The target is the F0F1 ATP synthase subunit delta from Helicobacter pylori.

Target sequence: MQDLKVIANHYTKALKNHTKGDLALLEEIIMGLKNVAEAIKLHKLNRVLAYVSLKVKKEIVFEILEKITSTKACSVLKPVMEVVLKNNRLEMLELIIQDLSFDSKKTLEAT

Starting minibinder: HEEEEEEEEEESEEERLEAELAKLRTQLGLLIAIVRIIIKRAGLASPGGRKAIADLHEAIAEVMEEIEEVKRELAAA

This is the structural model for those sequences.
């Protein structure tokens, strides 16, 4: 049985490494994830996504990302969202957001 | 644009309502784009596609009603 929190932490570390200390990009990624998670929750899109194939799920989520995140944040977030969709684990978004938000406040130096 | 009201001591209801309207219009655009993807890829013959579109049409109708309510409140203010 896979521990979802451990998996989310690996993605958090990968995302932080991708920013390479660029706090503005990290904030864009955090806001992008929050906006995607909010849109999914507000319109019950997790139910909509459950009705369609993985290929269609990816097209929907990528369209959302392109519409509501910056080009740079979008390119970083797409691989993460693909994995989330493959595992049907939208809860990973909330865990990743929590991890990234705490690290942002405590500074990256606390690693 | 961003330099204007750095601190809003007296934020009007009109400004709050216009911000809400912009949010609702963004939500509407997202929902419509999702409907288009589902129709193109899953089609209307798919039971899952029909359920997804039905849920989305309900969400679209609700957002459109909210837009009209906000527009009405703006006109009354």
């Amino acid at each position: 049985m896979q521990d979802l929190k451990v998996i989310a932490n690996h993605y958090t570390k990968a995302l932080k490494n991708h920013t390479k200390g660029d706090l503005a990009l990290l904030e864009e990624i955090i806001m992008g994830l929050k906006n995607v998670a909010e849109a999914i929750k507000l319109h019950k899109l997790n139910r909509v996504l459950a009705y369609v194939s993985l290929k269609v799920k990816k097209e929907i989520v990528f369209e959302i990302l392109e519409k509501i995140t910056s080009t740079k944040a979008c390119s970083v977030l797409k691989p993460v969202m693909e994995v989330v969709l493959k595992n049907n684990r939208l809860e990973m978004l909330e865990l990743i957001i929590q991890d990234l938000s705490f690290d942002s406040k405590k500074t990256l130096e606390a690693t | 644009h961003e330099e204007e009201e750095e601190e809003e001591e007296e934020e009007s209801e009109e400004e709050r309502l216009e911000a809400e309207l912009a949010k609702l219009r963004t939500q509407l655009g997202l929902l419509i784009a999702i409907v288009r993807i589902i129709i193109k890829r899953a089609g209307l013959a798919s039971p899952g596609g029909r359920k997804a579109i039905a849920d989305l049409h309900e969400a679209i109708a609700e957002v459109m009603e909210e837009i009209e309510e906000v527009k009405r409140e703006l006109a009354a203010a």

All structures and binding effects described here are computed predictions, not measurements.

## Step 1: E3F/I37R/D55E

The binder edits E3F/I37R/D55E rank far worse than the starting design, which remains the running best. Binder I37 originally lies against target E59, I60 and E63, binder D55 forms a salt bridge with target R47, and binder E3 has no lasting contact. The variant cannot be placed reliably. Losing the hydrophobic isoleucine is a plausible cause, but no edit is isolated.

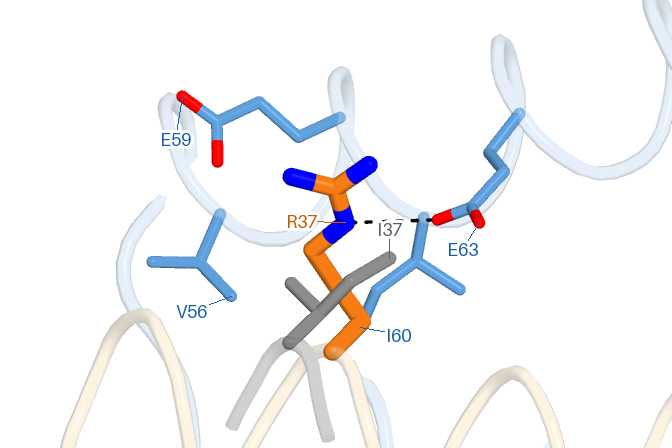
Binder I37R, with the old side chain in gray and the new in orange, beside target V56, E59, I60 and E63 in blue. Only one of the repeated predictions is pictured each time, with dashes for its possible hydrogen bonds; the text counts only contacts that most of the models share.

## Step 2: L56V

L56V, in the binder's second helix, ranks about the same and is not kept. Both leucine and valine touch target V48, although binder I34 loses its contact with target L45. A smaller hydrophobic side chain seems sufficient here.

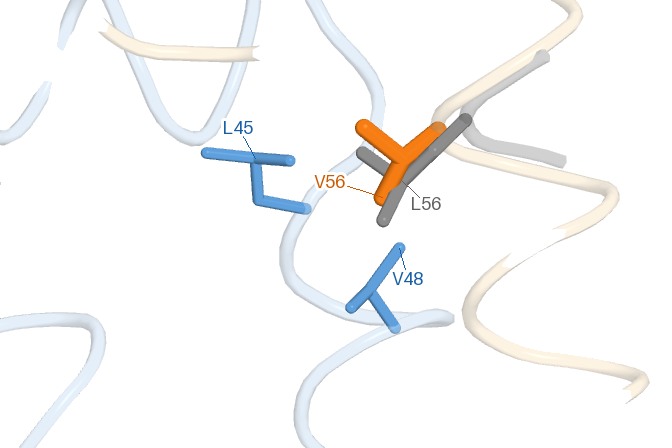
Binder L56V with target L45 and V48.

## Step 3: L30F/L31I/A52T

L30F/L31I/A52T comes out far behind in the prediction. In the running best, binder L30 rests on target I64 and K67, binder L31 on target H43, and binder A52 on target V48 and Y51. An aromatic ring and added branching near the backbone may fit these sites poorly, but there is no dependable model of the new complex to confirm it.

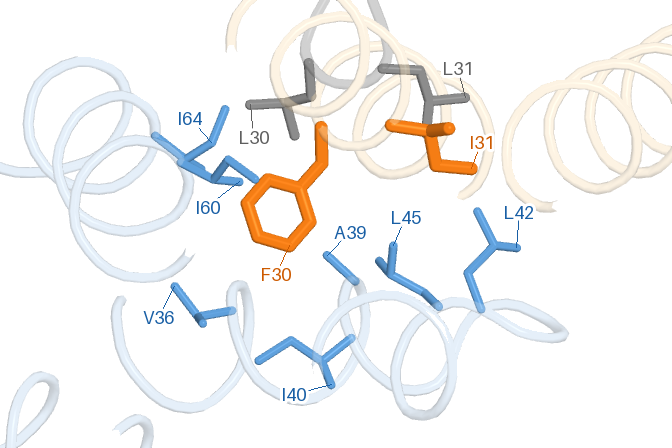
Binder L30F/L31I among target A39, L42, L45, I60 and I64.

## Step 4: L30V/R41F/A52V

L30V/R41F/A52V is predicted to be severely damaging, and its binding geometry is uncertain. Binder R41 normally lies along target V56 and pairs with the negative charge of target E59, a salt bridge that phenylalanine cannot make. The other edits shorten one packing side chain and enlarge another, so any of the three could contribute.

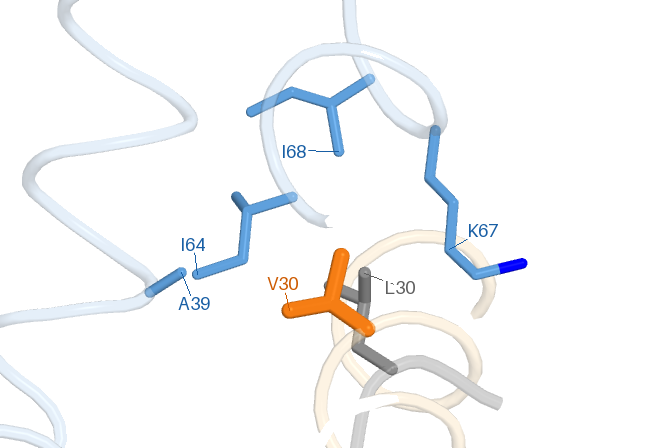
Binder L30V near target A39, I64, K67 and I68.

## Step 5: V63T

With V63T, the binder ranks worse. Valine and threonine alike only graze target H43, so the contacts do not explain the result. One possibility is that a polar hydroxyl disturbs packing between the binder's own helices.

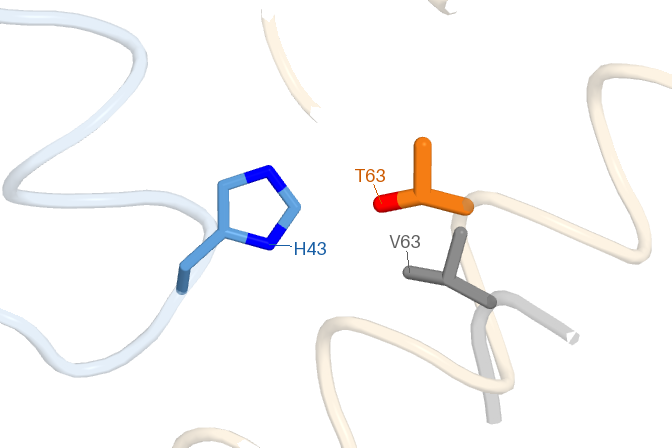
Binder V63T and target H43.

## Step 6: L30M/L31I/R41N/D55G

L30M/L31I/R41N/D55G underperforms badly in silico, with no trustworthy placement on the target. Two packing leucines change shape, and the binder gives up the charges that pair with target E59 and R47. Glycine also tends to destabilize helices. These possible costs cannot be separated.

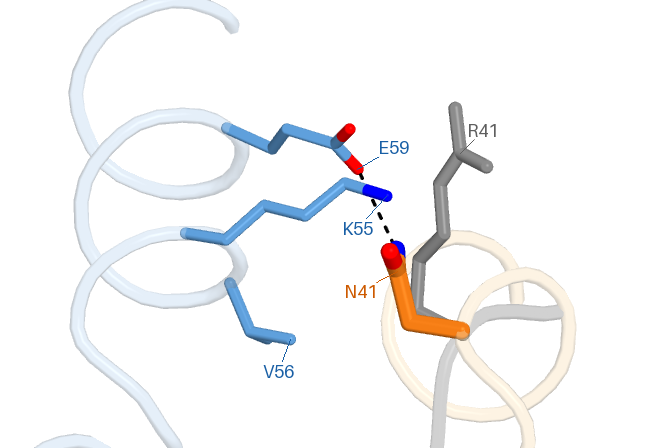
Binder R41N with target K55, V56 and E59.

## Step 7: A33S

A33S is predicted to be tolerated, with about the same rank, and the running best keeps alanine. Serine preserves the contact from the binder's first helix to target E63 and adds a hydrogen bond to it. That bond may only repay the cost of taking the polar groups away from water.

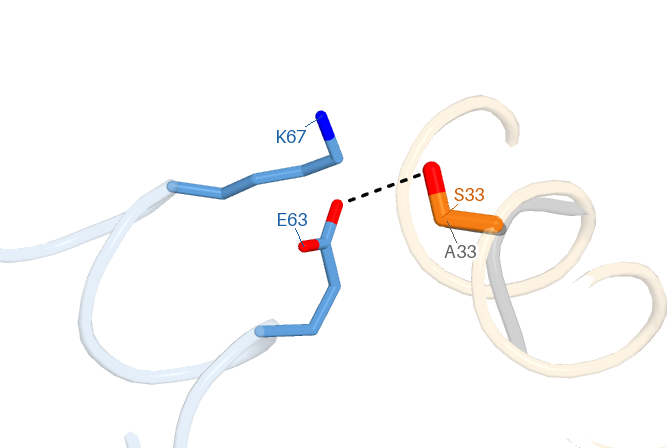
Binder A33S beside target E63 and K67.

## Step 8: R41K

R41K leaves the ranking essentially unchanged and is not adopted. Lysine retains the packing and salt bridge with target E59 but no longer touches target V56. This suggests that the positive charge matters more than arginine's particular shape.

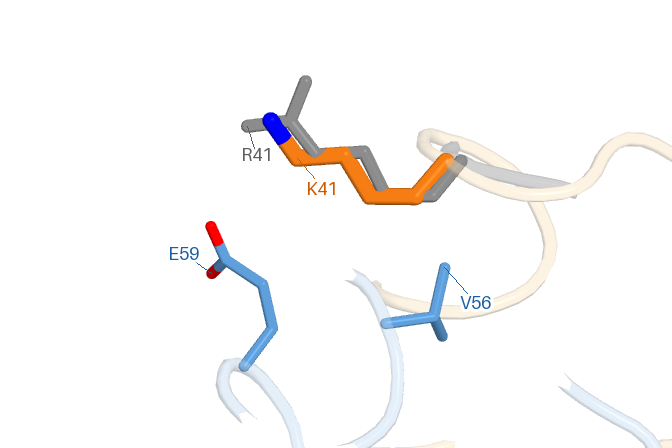
Binder R41K with target V56 and E59.

## Step 9: L30V

With L30V alone, the modelled interaction gets weaker. Leucine reaches both I64 and K67 on the target, whereas valine reaches only K67. The likely cost is the lost hydrophobic contact with target I64. The same shortening is tolerated at binder position 56, where valine still reaches its partner.

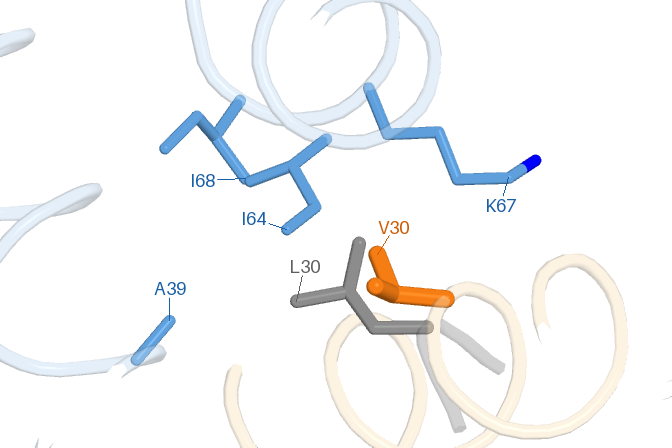
Binder L30V with target I64, K67 and I68.

## Step 10: L31T/G48Y/K51Y/V63S

L31T/G48Y/K51Y/V63S ranks far worse, leaving the starting design in place. Beforehand, binder L31 and, faintly, V63 meet target H43, while binder K51 and, faintly, G48 meet target Y51. No reliable complex emerges afterward. Two hydrophobic residues turning polar could loosen the packing, and two new rings could crowd target Y51.

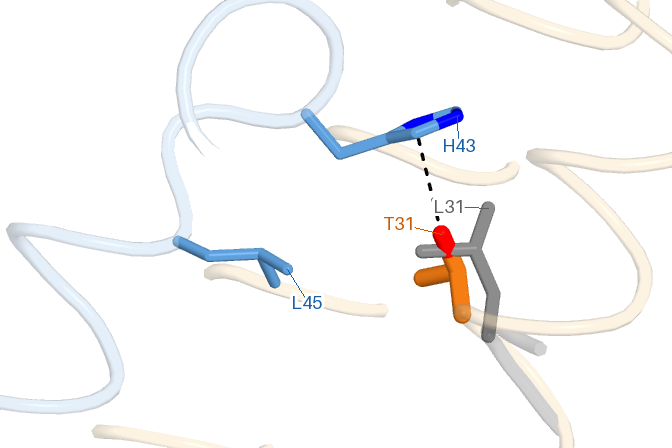
Binder L31T near target H43 and L45.

## Step 11: E2T/Q27Y/G48N

E2T/Q27Y/G48N comes out ahead in the prediction and becomes the running best. Where binder Q27 touches only target H43, tyrosine spreads across target A39, L42 and H43, a largely nonpolar patch that suits a broad ring. Binder N48 settles against target Y51, which glycine hardly reaches. Binder position 2 stays out of the interface, and binder I34 loses contact with target L45. The added packing at positions 27 and 48 probably supplies the gain, though this step cannot divide the credit.

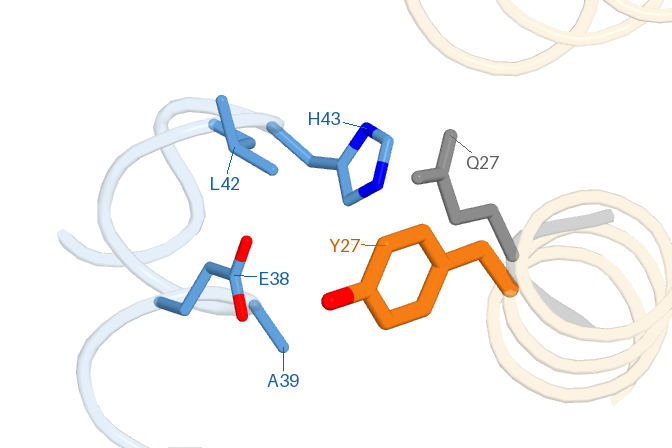
Binder Q27Y with target E38, A39, L42 and H43.

## Step 12: G29P/L31R/I38H

G29P/L31R/I38H falls far behind the new running best in the prediction. Before the edits, binder G29 skims target K67, and binder L31 and I38 lean on target H43 and I60, respectively. The variant's contacts are uncertain. Proline may disrupt the first helix, while arginine and histidine bring polar groups to sites of hydrophobic packing.

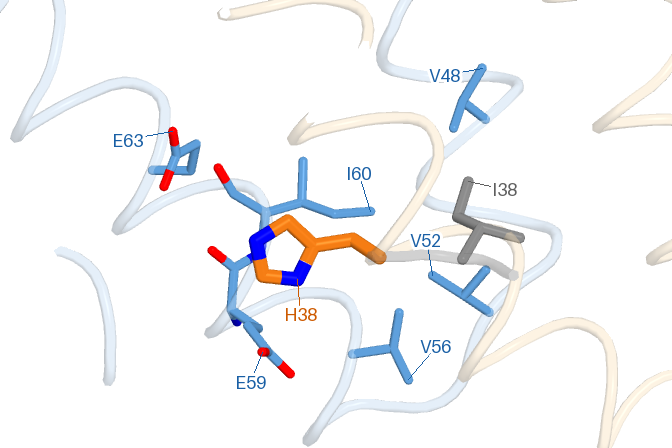
Binder I38H, with the variant laid onto the earlier design's pose, near target V48, V52, V56 and I60.

## Step 13: K23A/I37V/D55L/A59L

K23A/I37V/D55L/A59L is predicted to be highly damaging and yields no convincing bound arrangement. It removes the salt bridges from binder K23 to target E38 and from binder D55 to target R47. It also trims binder I37, which covers target I60, and enlarges binder A59 at the fringe of target H43. Lost charge pairing and altered fit may both matter.

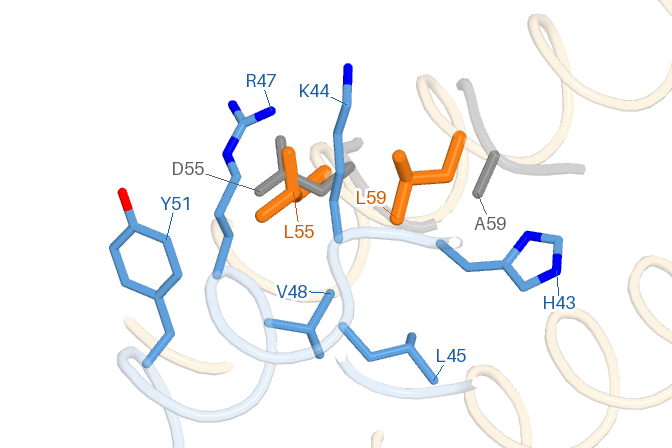
Binder D55L/A59L near target H43, R47, V48 and Y51.

## Step 14: Y27S

Y27S underperforms in silico, so tyrosine stays. Serine loses the contacts with target A39 and L42 and only brushes target H43. This single edit supports the inference that the large ring contributes to the gain in step 11, since a hydroxyl on a short side chain cannot replace it.

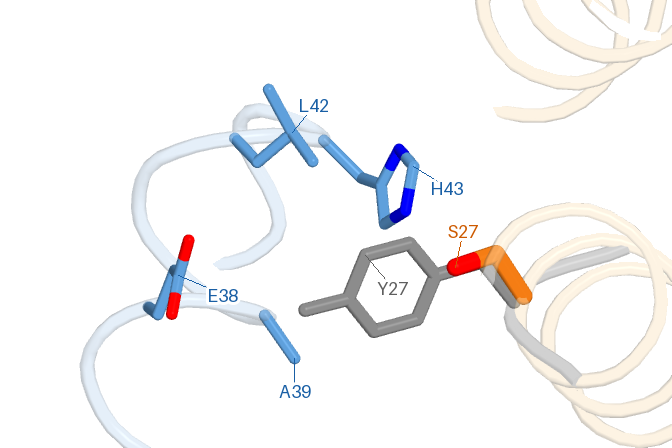
Binder Y27S with target E38, A39, L42 and H43.

## Step 15: A42V

A42V makes the modelled interaction stronger and is carried forward. Alanine has no persistent target contact, but valine reaches target V56, extending the hydrophobic face of the first helix. Elsewhere, binder N48 gains a hydrogen bond to the backbone of target Y51, and binder D55 also hydrogen-bonds to that residue. Binder R41 no longer sits near the like charge of target K55, while binder I38 loses contact with target I60. The benefit may come from both the new packing and these adjustments.

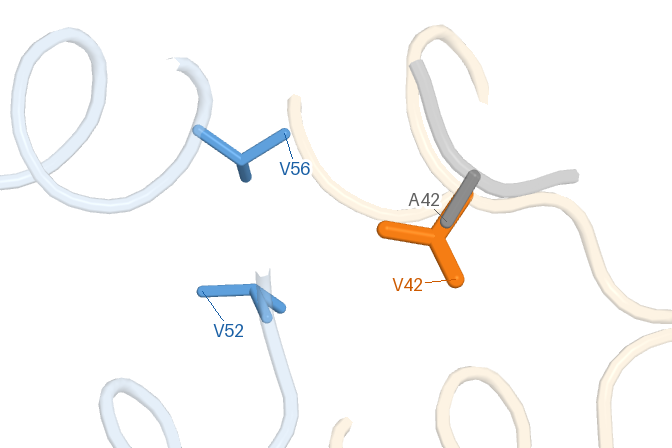
Binder A42V beside target V52 and V56.

## Step 16: K23R/L30A/A33S/K51L

K23R/L30A/A33S/K51L ranks worse and is dropped. Binder R23 fails to keep the salt bridge with target E38, and binder A30 retains target K67 but loses target E63 and I64. Binder S33 again hydrogen-bonds to target E63, and binder L51 still meets target Y51. New contacts from binder T26 to target K67 and binder I34 to target I64 apparently do not compensate. The loss at position 30 echoes step 9, although it is not isolated here.

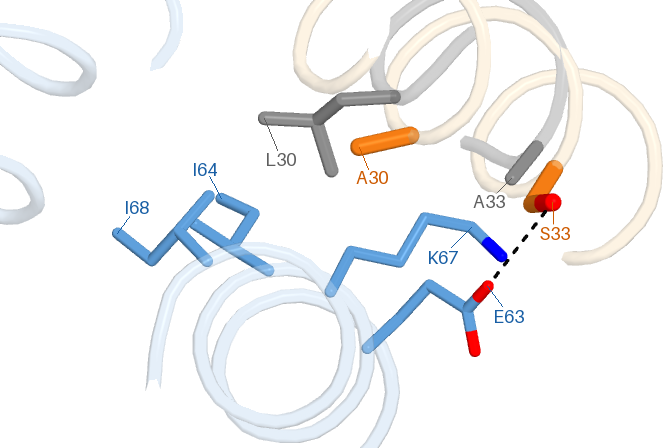
Binder L30A/A33S with target E63, I64, K67 and I68.

## Step 17: E6R/E7M/G29S/D55E

E6R/E7M/G29S/D55E outperforms the running best in silico and replaces it. Binder E55 keeps the salt bridge with target R47 and lays its longer side chain against that residue, giving up the hydrogen bond to target Y51. Binder positions 6 and 7 remain outside the interface, and binder S29, like glycine, only skims target K67. D55E is the clearest contact change, but its contribution is unproven. It also appears in step 1, showing that an edit from a losing combination can belong to a winning one.

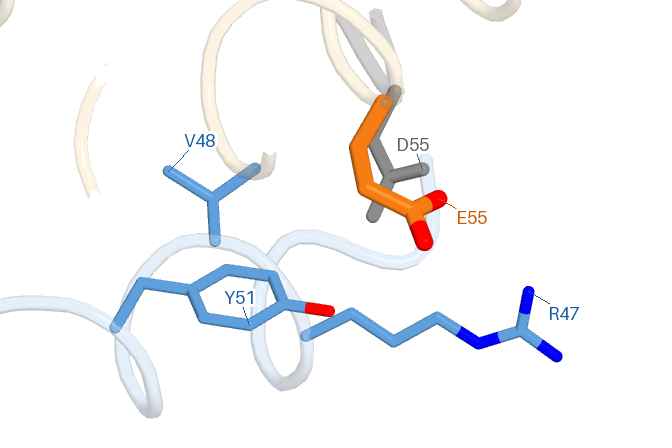
Binder D55E with target R47, V48 and Y51.

## Step 18: Y27F/I37R/A52K/L56I

Y27F/I37R/A52K/L56I ranks far worse and is not kept. Its position on the target is unresolved. Y27F and L56I are conservative changes facing target L42 and V48, respectively. The others put long, charged side chains where binder I37 meets target I60 and binder A52 meets target Y51. I37R also features in the large loss in step 1, which makes it suspect, but it is never tested alone.

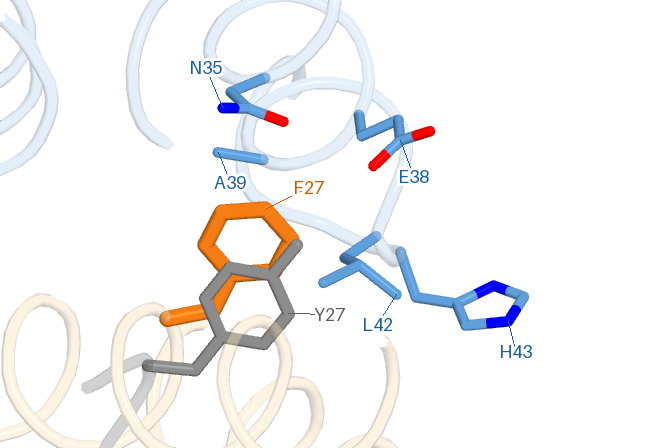
Binder Y27F near target A39, L42 and H43.

## The final design and what the target favors

The overall best is the design from step 17, carrying E2T/E6R/E7M/Q27Y/G29S/A42V/G48N/D55E. It ranks far better than the start, and its interface is predicted with confidence.

Final sequence: HTEEERMEEEESEEERLEAELAKLRTYLSLLIAIVRIIIKRVGLASPNGRKAIAELHEAIAEVMEEIEEVKRELAAA

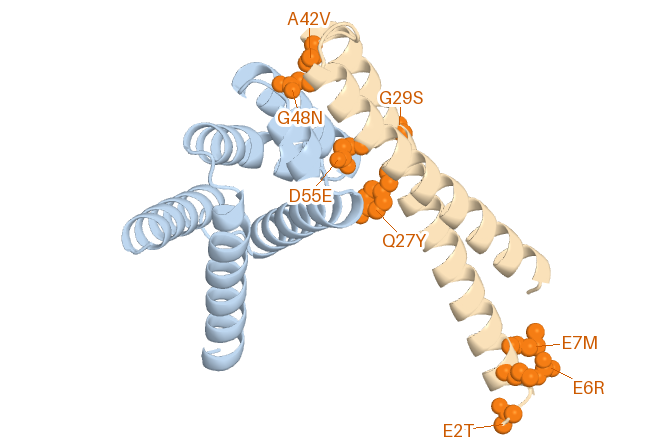
The whole final complex, with the target in pale blue, the binder in pale orange and side chains that differ from the start as orange spheres.

On the binder's first helix, the predictions favor a long hydrophobic face. It includes a large ring such as tyrosine at 27 for target A39, L42 and H43, a leucine at 30 long enough to reach target I64, and valine at 42 for target V56. Binder L31, I34 and I37 complete the face over target H43, L45 and I60, although none is tested singly. Positive residues flank it: binder K23 pairs with target E38, and either arginine or lysine at 41 pairs with target E59.

On the second helix, the favored design places binder N48, K51 and a small A52 around target Y51, an acidic residue at 55 against target R47, and leucine at 56 on target V48, where valine is also tolerated.

The predictions argue against shortening binder positions 27 and 30 or making binder V63 polar. Less certainly, because the evidence comes from combined edits, they discourage removing salt bridges, putting charges on the hydrophobic face and introducing proline into the first helix.